# Mutations in a minibinder against ribosomal protein bS16

The target was small ribosomal subunit protein bS16 from Rickettsiales.

Target sequence: MSVKIRLARVGRKKKPQYQIVVSDSRSPRDGSFIEKIGFYAPLLPKENENRFQYDFDKLLKWFNTGAIPTDPIIRLLSKDLNKEKLPQIIRSRFKM

Starting binder: SEIEENAEIIKRVSKVLEKVWEEVLESDDEEGIWMFLRLFAKIEVAKREMKKNPKNSKGARKEARKVLKALKKMLRKAKRKNQ

In silico complex, binder last:
């Protein structure tokens, strides 16, 4: 069984919004999913903190089990986890 | 002690994580980004096991050393690509 992390459309026709979900790779794009881990509202301004949110702990859990992110998810994560943000996350999580 | 060894390997991994991420972002390599996040996830699991069983964590340290080795390999590859 293979799982993917993908965007699932939930918004209206002219107001696209997406849940970030973990699903079986065989499931339809808008079908059932195992777990919601975040949200993406592309029409919100870049500065709005609600534009792209996800549970980082859930993300790591599913990556560890072998879940494969789709290309849109990779691109969103690479922009969110930039040179300033990721070092802060590493430092906060690995302080001992 | 086991606790001191846990802290030492986690410290070493965290330093290399920061260096690898900086180089991977400069290369704009989506495969590298995904691989980095997978290694990040693996070290988080190892860290949790060390917290759960701090005096019996030899397996978790072994996994952390594997992550460290993989991160160092990624760092060398990314530096060559960025030169």
């Amino acid at each position: 069984m293979s799982v993917k992390i993908r965007l699932a459309r939930v918004g209206r026709k002219k107001k696209p919004q997406y849940q970030i979900v973990v699903s079986d790779s065989r499931s339809p794009r808008d079908g059932s999913f195992i777990e919601k881990i975040g949200f993406y509202a592309p029409l919100l301004p870049k500065e709005n903190e609600n534009r792209f949110q996800y549970d980082f702990d859930k993300l790591l859990k599913w990556f560890n089990t072998g879940a494969i992110p789709t290309d849109p998810i990779i691109r969103l994560l690479s922009k969110d986890l930039n040179k300033e943000k990721l070092p802060q996350i590493i430092r906060s999580r690995f302080k001992m | 002690s086991e606790i001191e060894e846990n802290a030492e390997i986690i410290k070493r991994v965290s330093k290399v994580l920061e260096k690898v991420w900086e180089e991977v972002l400069e290369s704009d390599d989506e495969e590298g980004i995904w691989m980095f996040l997978r290694l990040f996830a693996k070290i988080e699991v190892a860290k949790r096991e060390m917290k759960k069983n701090p005096k019996n964590s030899k397996g978790a340290r072994k996994e952390a050393r594997k992550v460290l080795k993989a991160l160092k390999k990624m760092l060398r590859k990314a530096k060559r690509k960025n030169q």

All structures and binding outcomes here were computed, and none was tested by experiment.

## Trial 1: Glu26Pro, Phe36His

Binder Glu26 grazed target Lys83, and binder Phe36 rested on target Leu86. With Glu26Pro and Phe36His, the binder was predicted to bind far more weakly than the starting design, which remained the incumbent, or best design so far. No reliable pose emerged. Proline may have disrupted the first helix, or histidine may have been too polar for the leucine it faced.

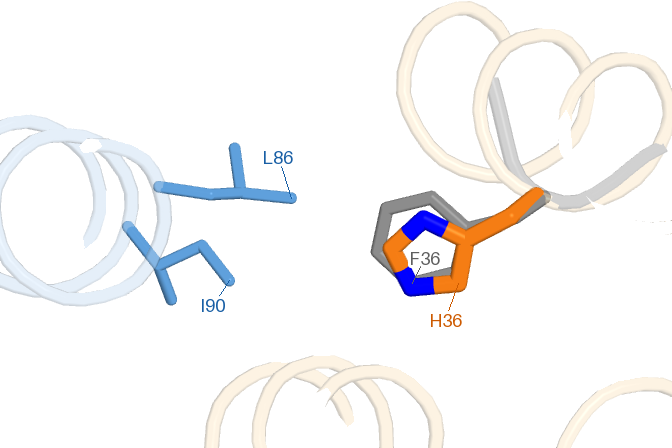
Phe36His near target Leu86 and Ile90, with the old side chain gray, the new one orange and target residues blue. Throughout, dashed lines are the polar contacts of just the one model drawn; the discussion ignores those that don't recur across predictions.

## Trial 2: Phe40Met, Glu44Leu

In the binder's second helix, Phe40 touched target Phe56, Leu60, Ile90, Arg93 and Phe94, while Glu44 met target Leu60 and formed a salt bridge with Arg93. When Phe40Met and Glu44Leu were introduced, predicted binding improved, and both were kept.

Met40 lay against target Phe56, Leu86 and Ile90, and Leu44 against Phe94. Binder Trp21 gained a hydrogen bond to the backbone of target Asn82, and binder Arg38 reached target Phe63. Flexible methionine may have fitted this hydrophobic patch better than a rigid ring, though neither mutation was tried alone.

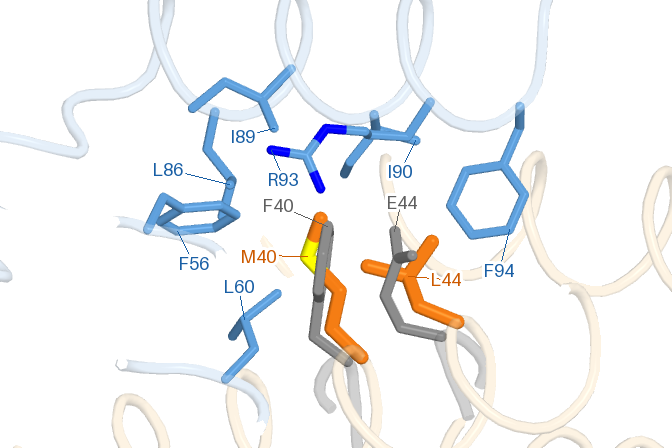
Phe40Met and Glu44Leu among target Phe56, Leu60, Leu86, Ile90, Arg93 and Phe94.

## Trial 3: Leu17Ile, Phe36Gln

Binder Leu17 contacted target Ile90 and Phe94, and binder Phe36 covered target Leu86. The Leu17Ile, Phe36Gln variant's predicted affinity sank far below the incumbent's. It could not be placed with confidence. Isoleucine branches near the backbone and may have fitted poorly, while glutamine probably weakened a hydrophobic contact.

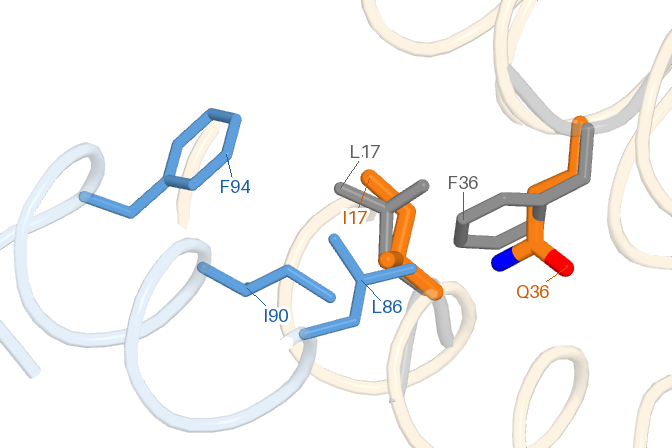
Leu17Ile and Phe36Gln with target Leu86, Ile90 and Phe94.

## Trial 4: Leu17Met, Glu18Asp, Met40Leu, Ala41Gly

Binder Leu17, Glu18 and Met40 converged on target Ile90, with Glu18 also salt-bridged to target Arg91. Binder Ala41 sat against target Leu60 and Asn64. Leu17Met, Glu18Asp, Met40Leu and Ala41Gly together sent computed binding sharply down, leaving no dependable pose. Glycine could have loosened the second helix, or the reshaped side chains could have spoiled packing around Ile90.

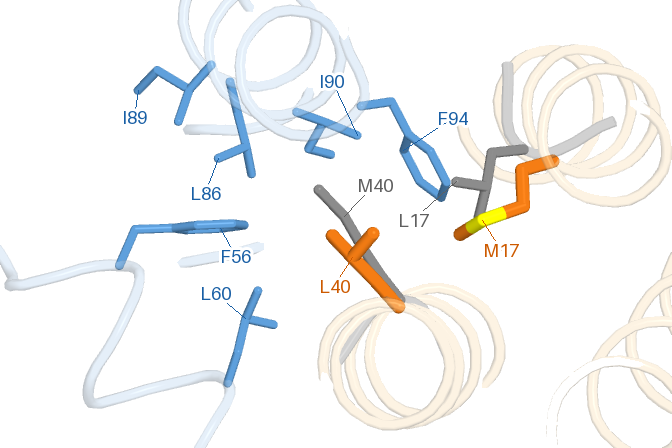
Met40Leu and Leu17Met beside target Phe56, Leu86, Ile90 and Phe94.

## Trial 5: Ser14Met, Glu18Ile

Ser14Met replaced a small binder residue touching target Phe94, and Glu18Ile replaced the salt-bridge partner of target Arg91. This variant was predicted to be much the weaker binder, and its placement was uncertain. Methionine may have crowded Phe94, but the two effects could not be separated.

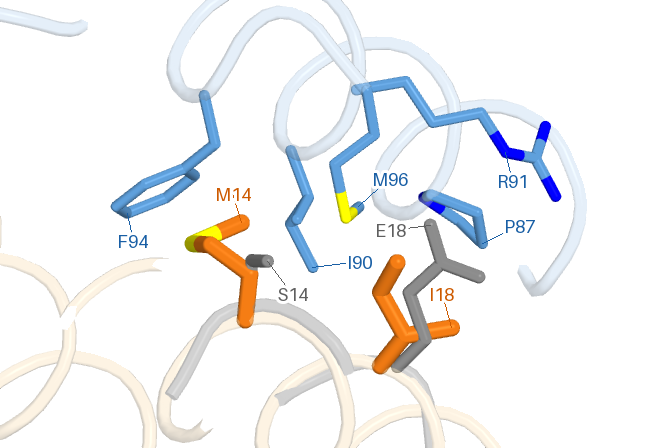
Ser14Met and Glu18Ile facing target Pro87, Ile90, Arg91 and Phe94.

## Trial 6: Leu17His, Leu37Ile

Binder Leu17 lay on target Ile90 and Phe94, and binder Leu37 on target Phe63 and Leu81. With Leu17His and Leu37Ile, the design was expected to bind far more weakly than the incumbent. No convincing complex formed. Burying a polar histidine may have been costly, and isoleucine is less suited to a helix than leucine.

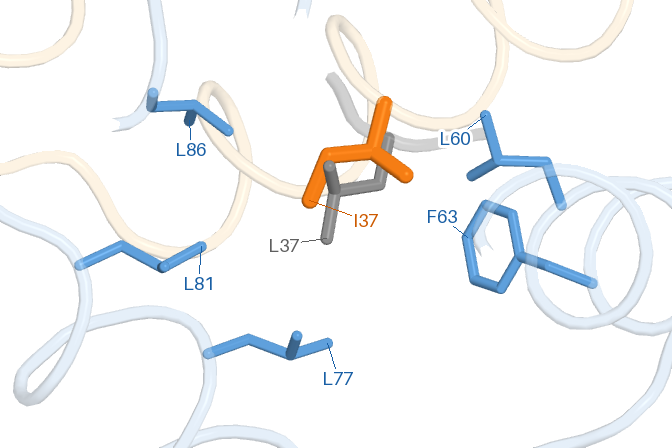
Leu37Ile amid target Phe63, Leu77 and Leu81.

## Trial 7: Ile33Tyr, Trp34Ile

Binder Ile33 touched target Ser78, and binder Trp34 leaned on target Pro69. When Ile33Tyr and Trp34Ile entered the incumbent, predicted binding declined steeply. The new contacts were unresolved. Aromatic rings pack well against proline, so losing tryptophan plausibly hurt, and tyrosine may have been too large for its site.

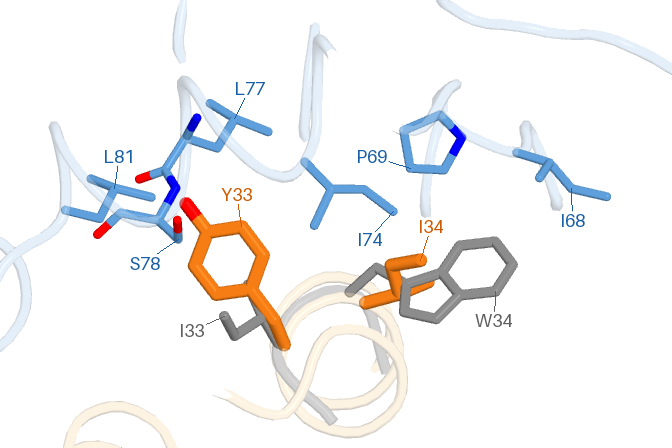
Ile33Tyr and Trp34Ile near target Ile68, Pro69, Ile74 and Ser78.

## Trial 8: Ser14Gln, Leu37Ala

Binder Ser14 met target Phe94, while binder Leu37 reached target Phe63 and Leu81. The Ser14Gln, Leu37Ala variant's modelled affinity fell far below the incumbent's, without a trustworthy pose. Alanine probably left a gap in the hydrophobic interface. As in trial 5, a longer residue at binder position 14 may also have lacked room.

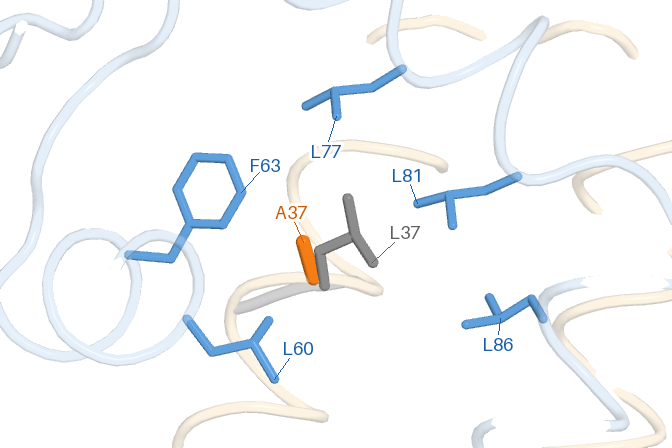
Leu37Ala opposite target Phe63, Leu77 and Leu81.

## Trial 9: Leu17Val, Trp34Val

Leu17Val shortened the binder side chain on target Ile90 and Phe94, and Trp34Val removed the ring on target Pro69. Predicted binding was far down against the incumbent, and no pose was well supported. Valine may have been too short to maintain either contact.

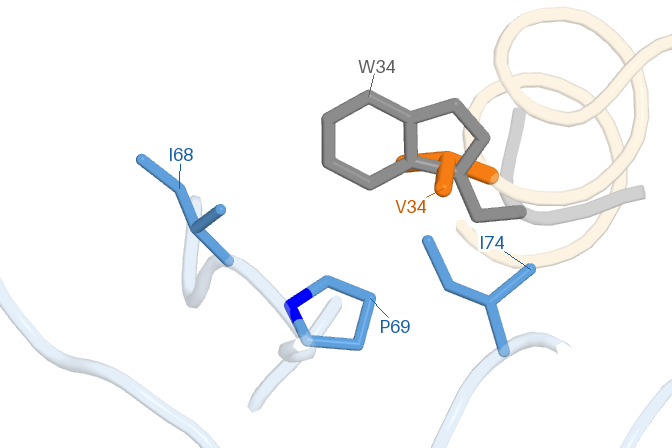
Trp34Val with target Ile68, Pro69 and Ile74.

## Trial 10: Ile10Gln, Leu25Phe

Binder Ile10 contacted target Phe94, and binder Leu25 contacted target Asn82 and Lys83. Built from the incumbent, the Ile10Gln, Leu25Phe variant was computed to be the weaker binder by a wide margin. Its position on the target was unclear. Glutamine may have been a poor partner for Phe94, or the added ring too bulky beside the target loop.

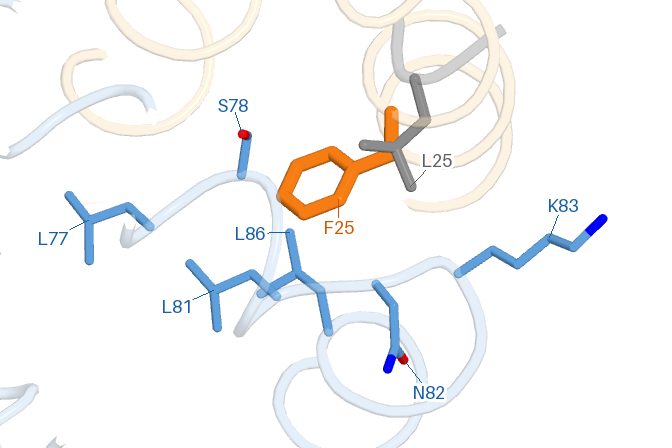
Leu25Phe near target Ser78, Leu81, Asn82 and Lys83.

## Trial 11: Glu18Ile, Leu37Phe, Ile43Gly, Leu44Ser

Binder Glu18 touched target Ile90 and paired with Arg91, binder Leu37 met target Phe63 and Leu81, and binder Ile43 and Leu44 both met target Phe94. With Glu18Ile, Leu37Phe, Ile43Gly and Leu44Ser, the design was predicted to bind far more strongly and became the incumbent.

Ile18 gave up the salt bridge but added target Pro87, and Phe37 added target Leu77. Gly43 and Ser44 only brushed target Phe94, which lost binder Lys47 and gained binder Val13. Binder Ala7 reached target Met96, while binder Arg38 drew back from target Phe63. Binder Trp21 settled against target Asn82 but lost its hydrogen bond to the Leu81 backbone.

Fuller hydrophobic packing by Phe37 was a plausible cause, but no mutation was isolated. Glu18Ile had also appeared in trial 5, so its companions evidently mattered.

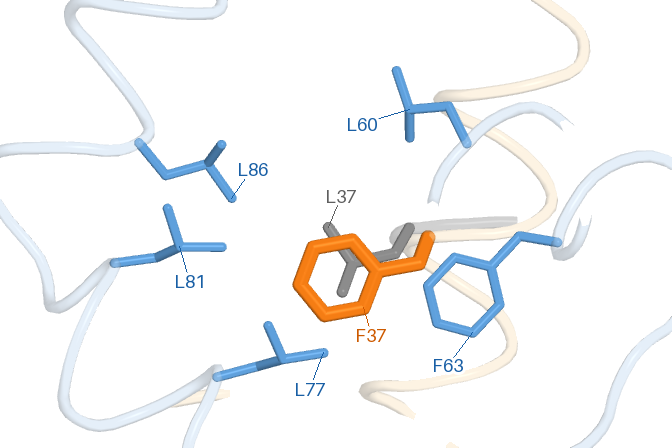
Leu37Phe among target Leu60, Phe63, Leu77, Leu81 and Leu86.

## Trial 12: Ile18Phe, Arg38Tyr

Binder Ile18 lay against target Pro87, Ile90 and Arg91, and binder Arg38 skimmed target Phe63 and Gly66. When Ile18Phe and Arg38Tyr were introduced, modelled binding declined greatly. No secure pose was found. Either site may have been unable to accommodate a rigid ring.

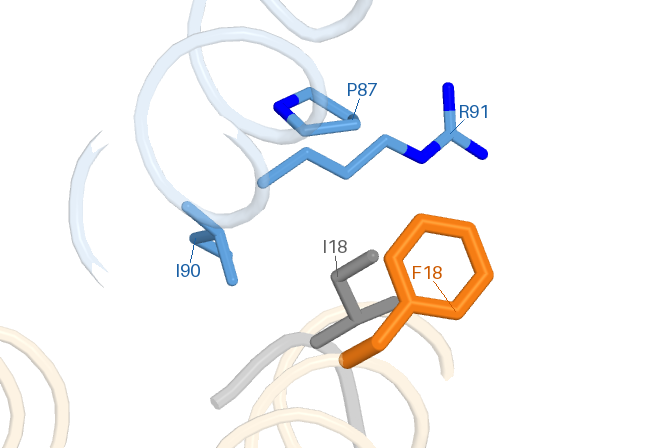
Ile18Phe beside target Pro87, Ile90 and Arg91.

## Trial 13: Asn6Tyr, Ile18Trp, Trp21Glu, Lys42Gln

Asn6Tyr and Lys42Gln altered binder residues that grazed target Met96 and Asn64, respectively, and Ile18Trp enlarged the one by target Pro87. Trp21Glu removed a ring that touched target Leu81, Asn82, Leu86 and Pro87 and hydrogen-bonded to the Asn82 backbone. Predicted affinity dropped far below the incumbent's, with no credible pose. Putting a charge in tryptophan's largely hydrophobic site was the likeliest cause, although bulk at position 18 may have contributed.

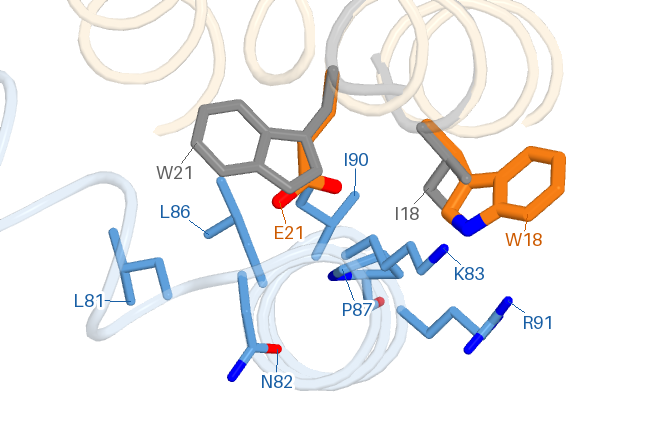
Trp21Glu and Ile18Trp along target Leu81, Asn82, Leu86, Pro87 and Ile90.

## Trial 14: Glu30Leu, Met74Leu

Binder Glu30 touched target Ile74 and formed a salt bridge with Arg75, but also sat against the target's negatively charged Asp71. Binder Met74, in the third helix, had no consistent target contact. Glu30Leu and Met74Leu moved predicted binding up, and both were carried forward.

Leu30 packed against target Asp71, Ile74 and Arg75, while binder Leu74 stayed out of the interface. Relief of charge repulsion probably outweighed the lost salt bridge, though an indirect effect of Met74Leu remained possible.

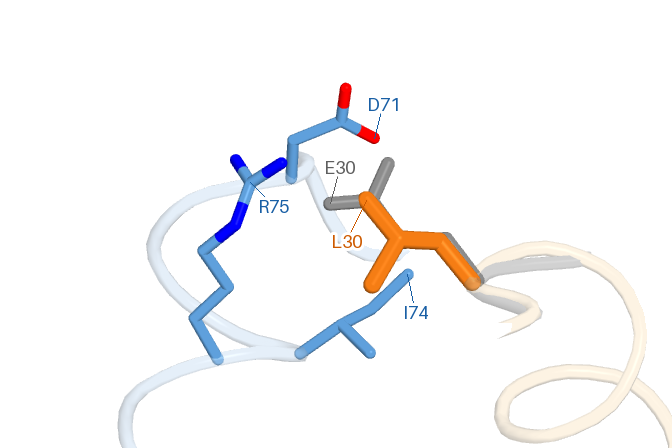
Glu30Leu facing target Asp71, Ile74 and Arg75.

## Trial 15: Arg38Ala, Ala41Gly

Binder Arg38 lightly touched target Phe63, and binder Ala41 nestled among target Leu60, Phe63 and Asn64. The Arg38Ala, Ala41Gly variant was predicted to be a far weaker binder than the incumbent and had no settled pose. As in trial 4, glycine may have cost both a methyl contact and helix stability, but it was never tried alone.

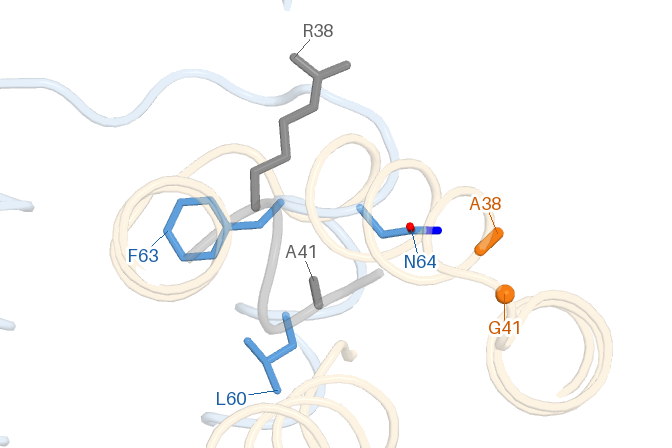
Ala41Gly and Arg38Ala with target Leu60, Phe63 and Asn64.

## Trial 16: Asn6Gln, Ala7Val, Ile10Val, Ile18Glu

Binder Ala7, Ile10 and, marginally, Asn6 touched target Met96, with Ile10 also on target Phe94. Binder Ile18 met target Pro87, Ile90 and Arg91. With Asn6Gln, Ala7Val, Ile10Val and Ile18Glu, the design was expected to bind about as strongly as the incumbent, which was retained.

All four positions kept their partners, and Glu18 restored the salt bridge to target Arg91. Binder Ser14 gained contact with target Phe94, while binder Lys47 stopped packing against target Arg93. Glutamate's charge pairing and isoleucine's packing may have been of similar value.

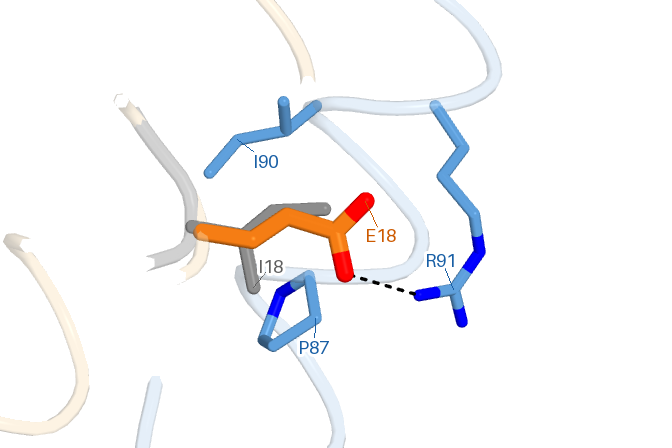
Ile18Glu next to target Pro87, Ile90 and Arg91.

## The resulting design

The best design came from trial 14 and was predicted to bind far more strongly than the start, with a confidently modelled interface. It carried Glu18Ile, Glu30Leu, Leu37Phe, Phe40Met, Ile43Gly, Glu44Ser and Met74Leu.

Final binder: SEIEENAEIIKRVSKVLIKVWEEVLESDDLEGIWMFFRLMAKGSVAKREMKKNPKNSKGARKEARKVLKALKKLLRKAKRKNQ

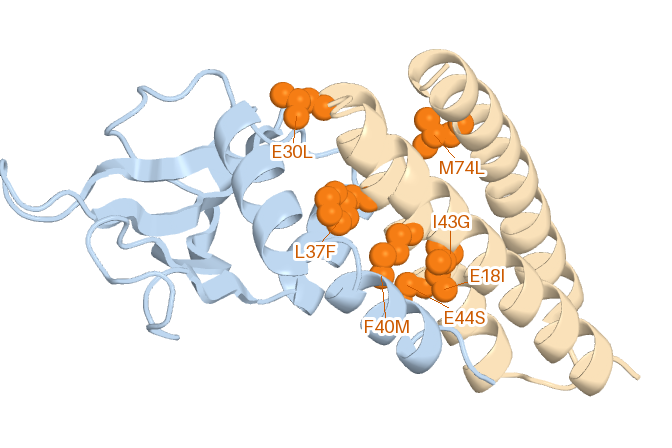
The whole final complex, with the target pale blue, the binder pale orange and side chains that differ from the start as orange spheres.

## What the target wants from a binder

The predictions favored a hydrophobic face spread over two helices, although mutations always came in groups, so each preference is an inference.

On the binder's first helix, they favored Trp21 against target Leu81, Leu86 and Pro87, hydrogen-bonded to the Asn82 backbone, and Leu17 on target Ile90 and Phe94. Aliphatic residues at binder positions 7, 10 and 13 covered target Phe94 and Met96. Binder position 18 accepted isoleucine or glutamate.

On the second helix, they favored aromatic Phe37 on target Phe63, Leu77 and Leu81, flexible Met40 on target Phe56, Leu86 and Ile90, and uncharged Leu30 beside target Asp71. The leading designs also kept binder Trp34 on target Pro69, binder Phe36 on target Leu86 and the binder's small Ala41 by target Leu60. Salt bridges appeared dispensable.

The predictions disfavored variants with polar residues at binder positions 17, 21 or 36, smaller ones at 34, longer ones at 14, rings at 18, or alanine or isoleucine at 37. Even conservative replacements of Leu17 accompanied large predicted losses, as did proline at 26 and glycine at 41, whereas glycine was tolerated at 43.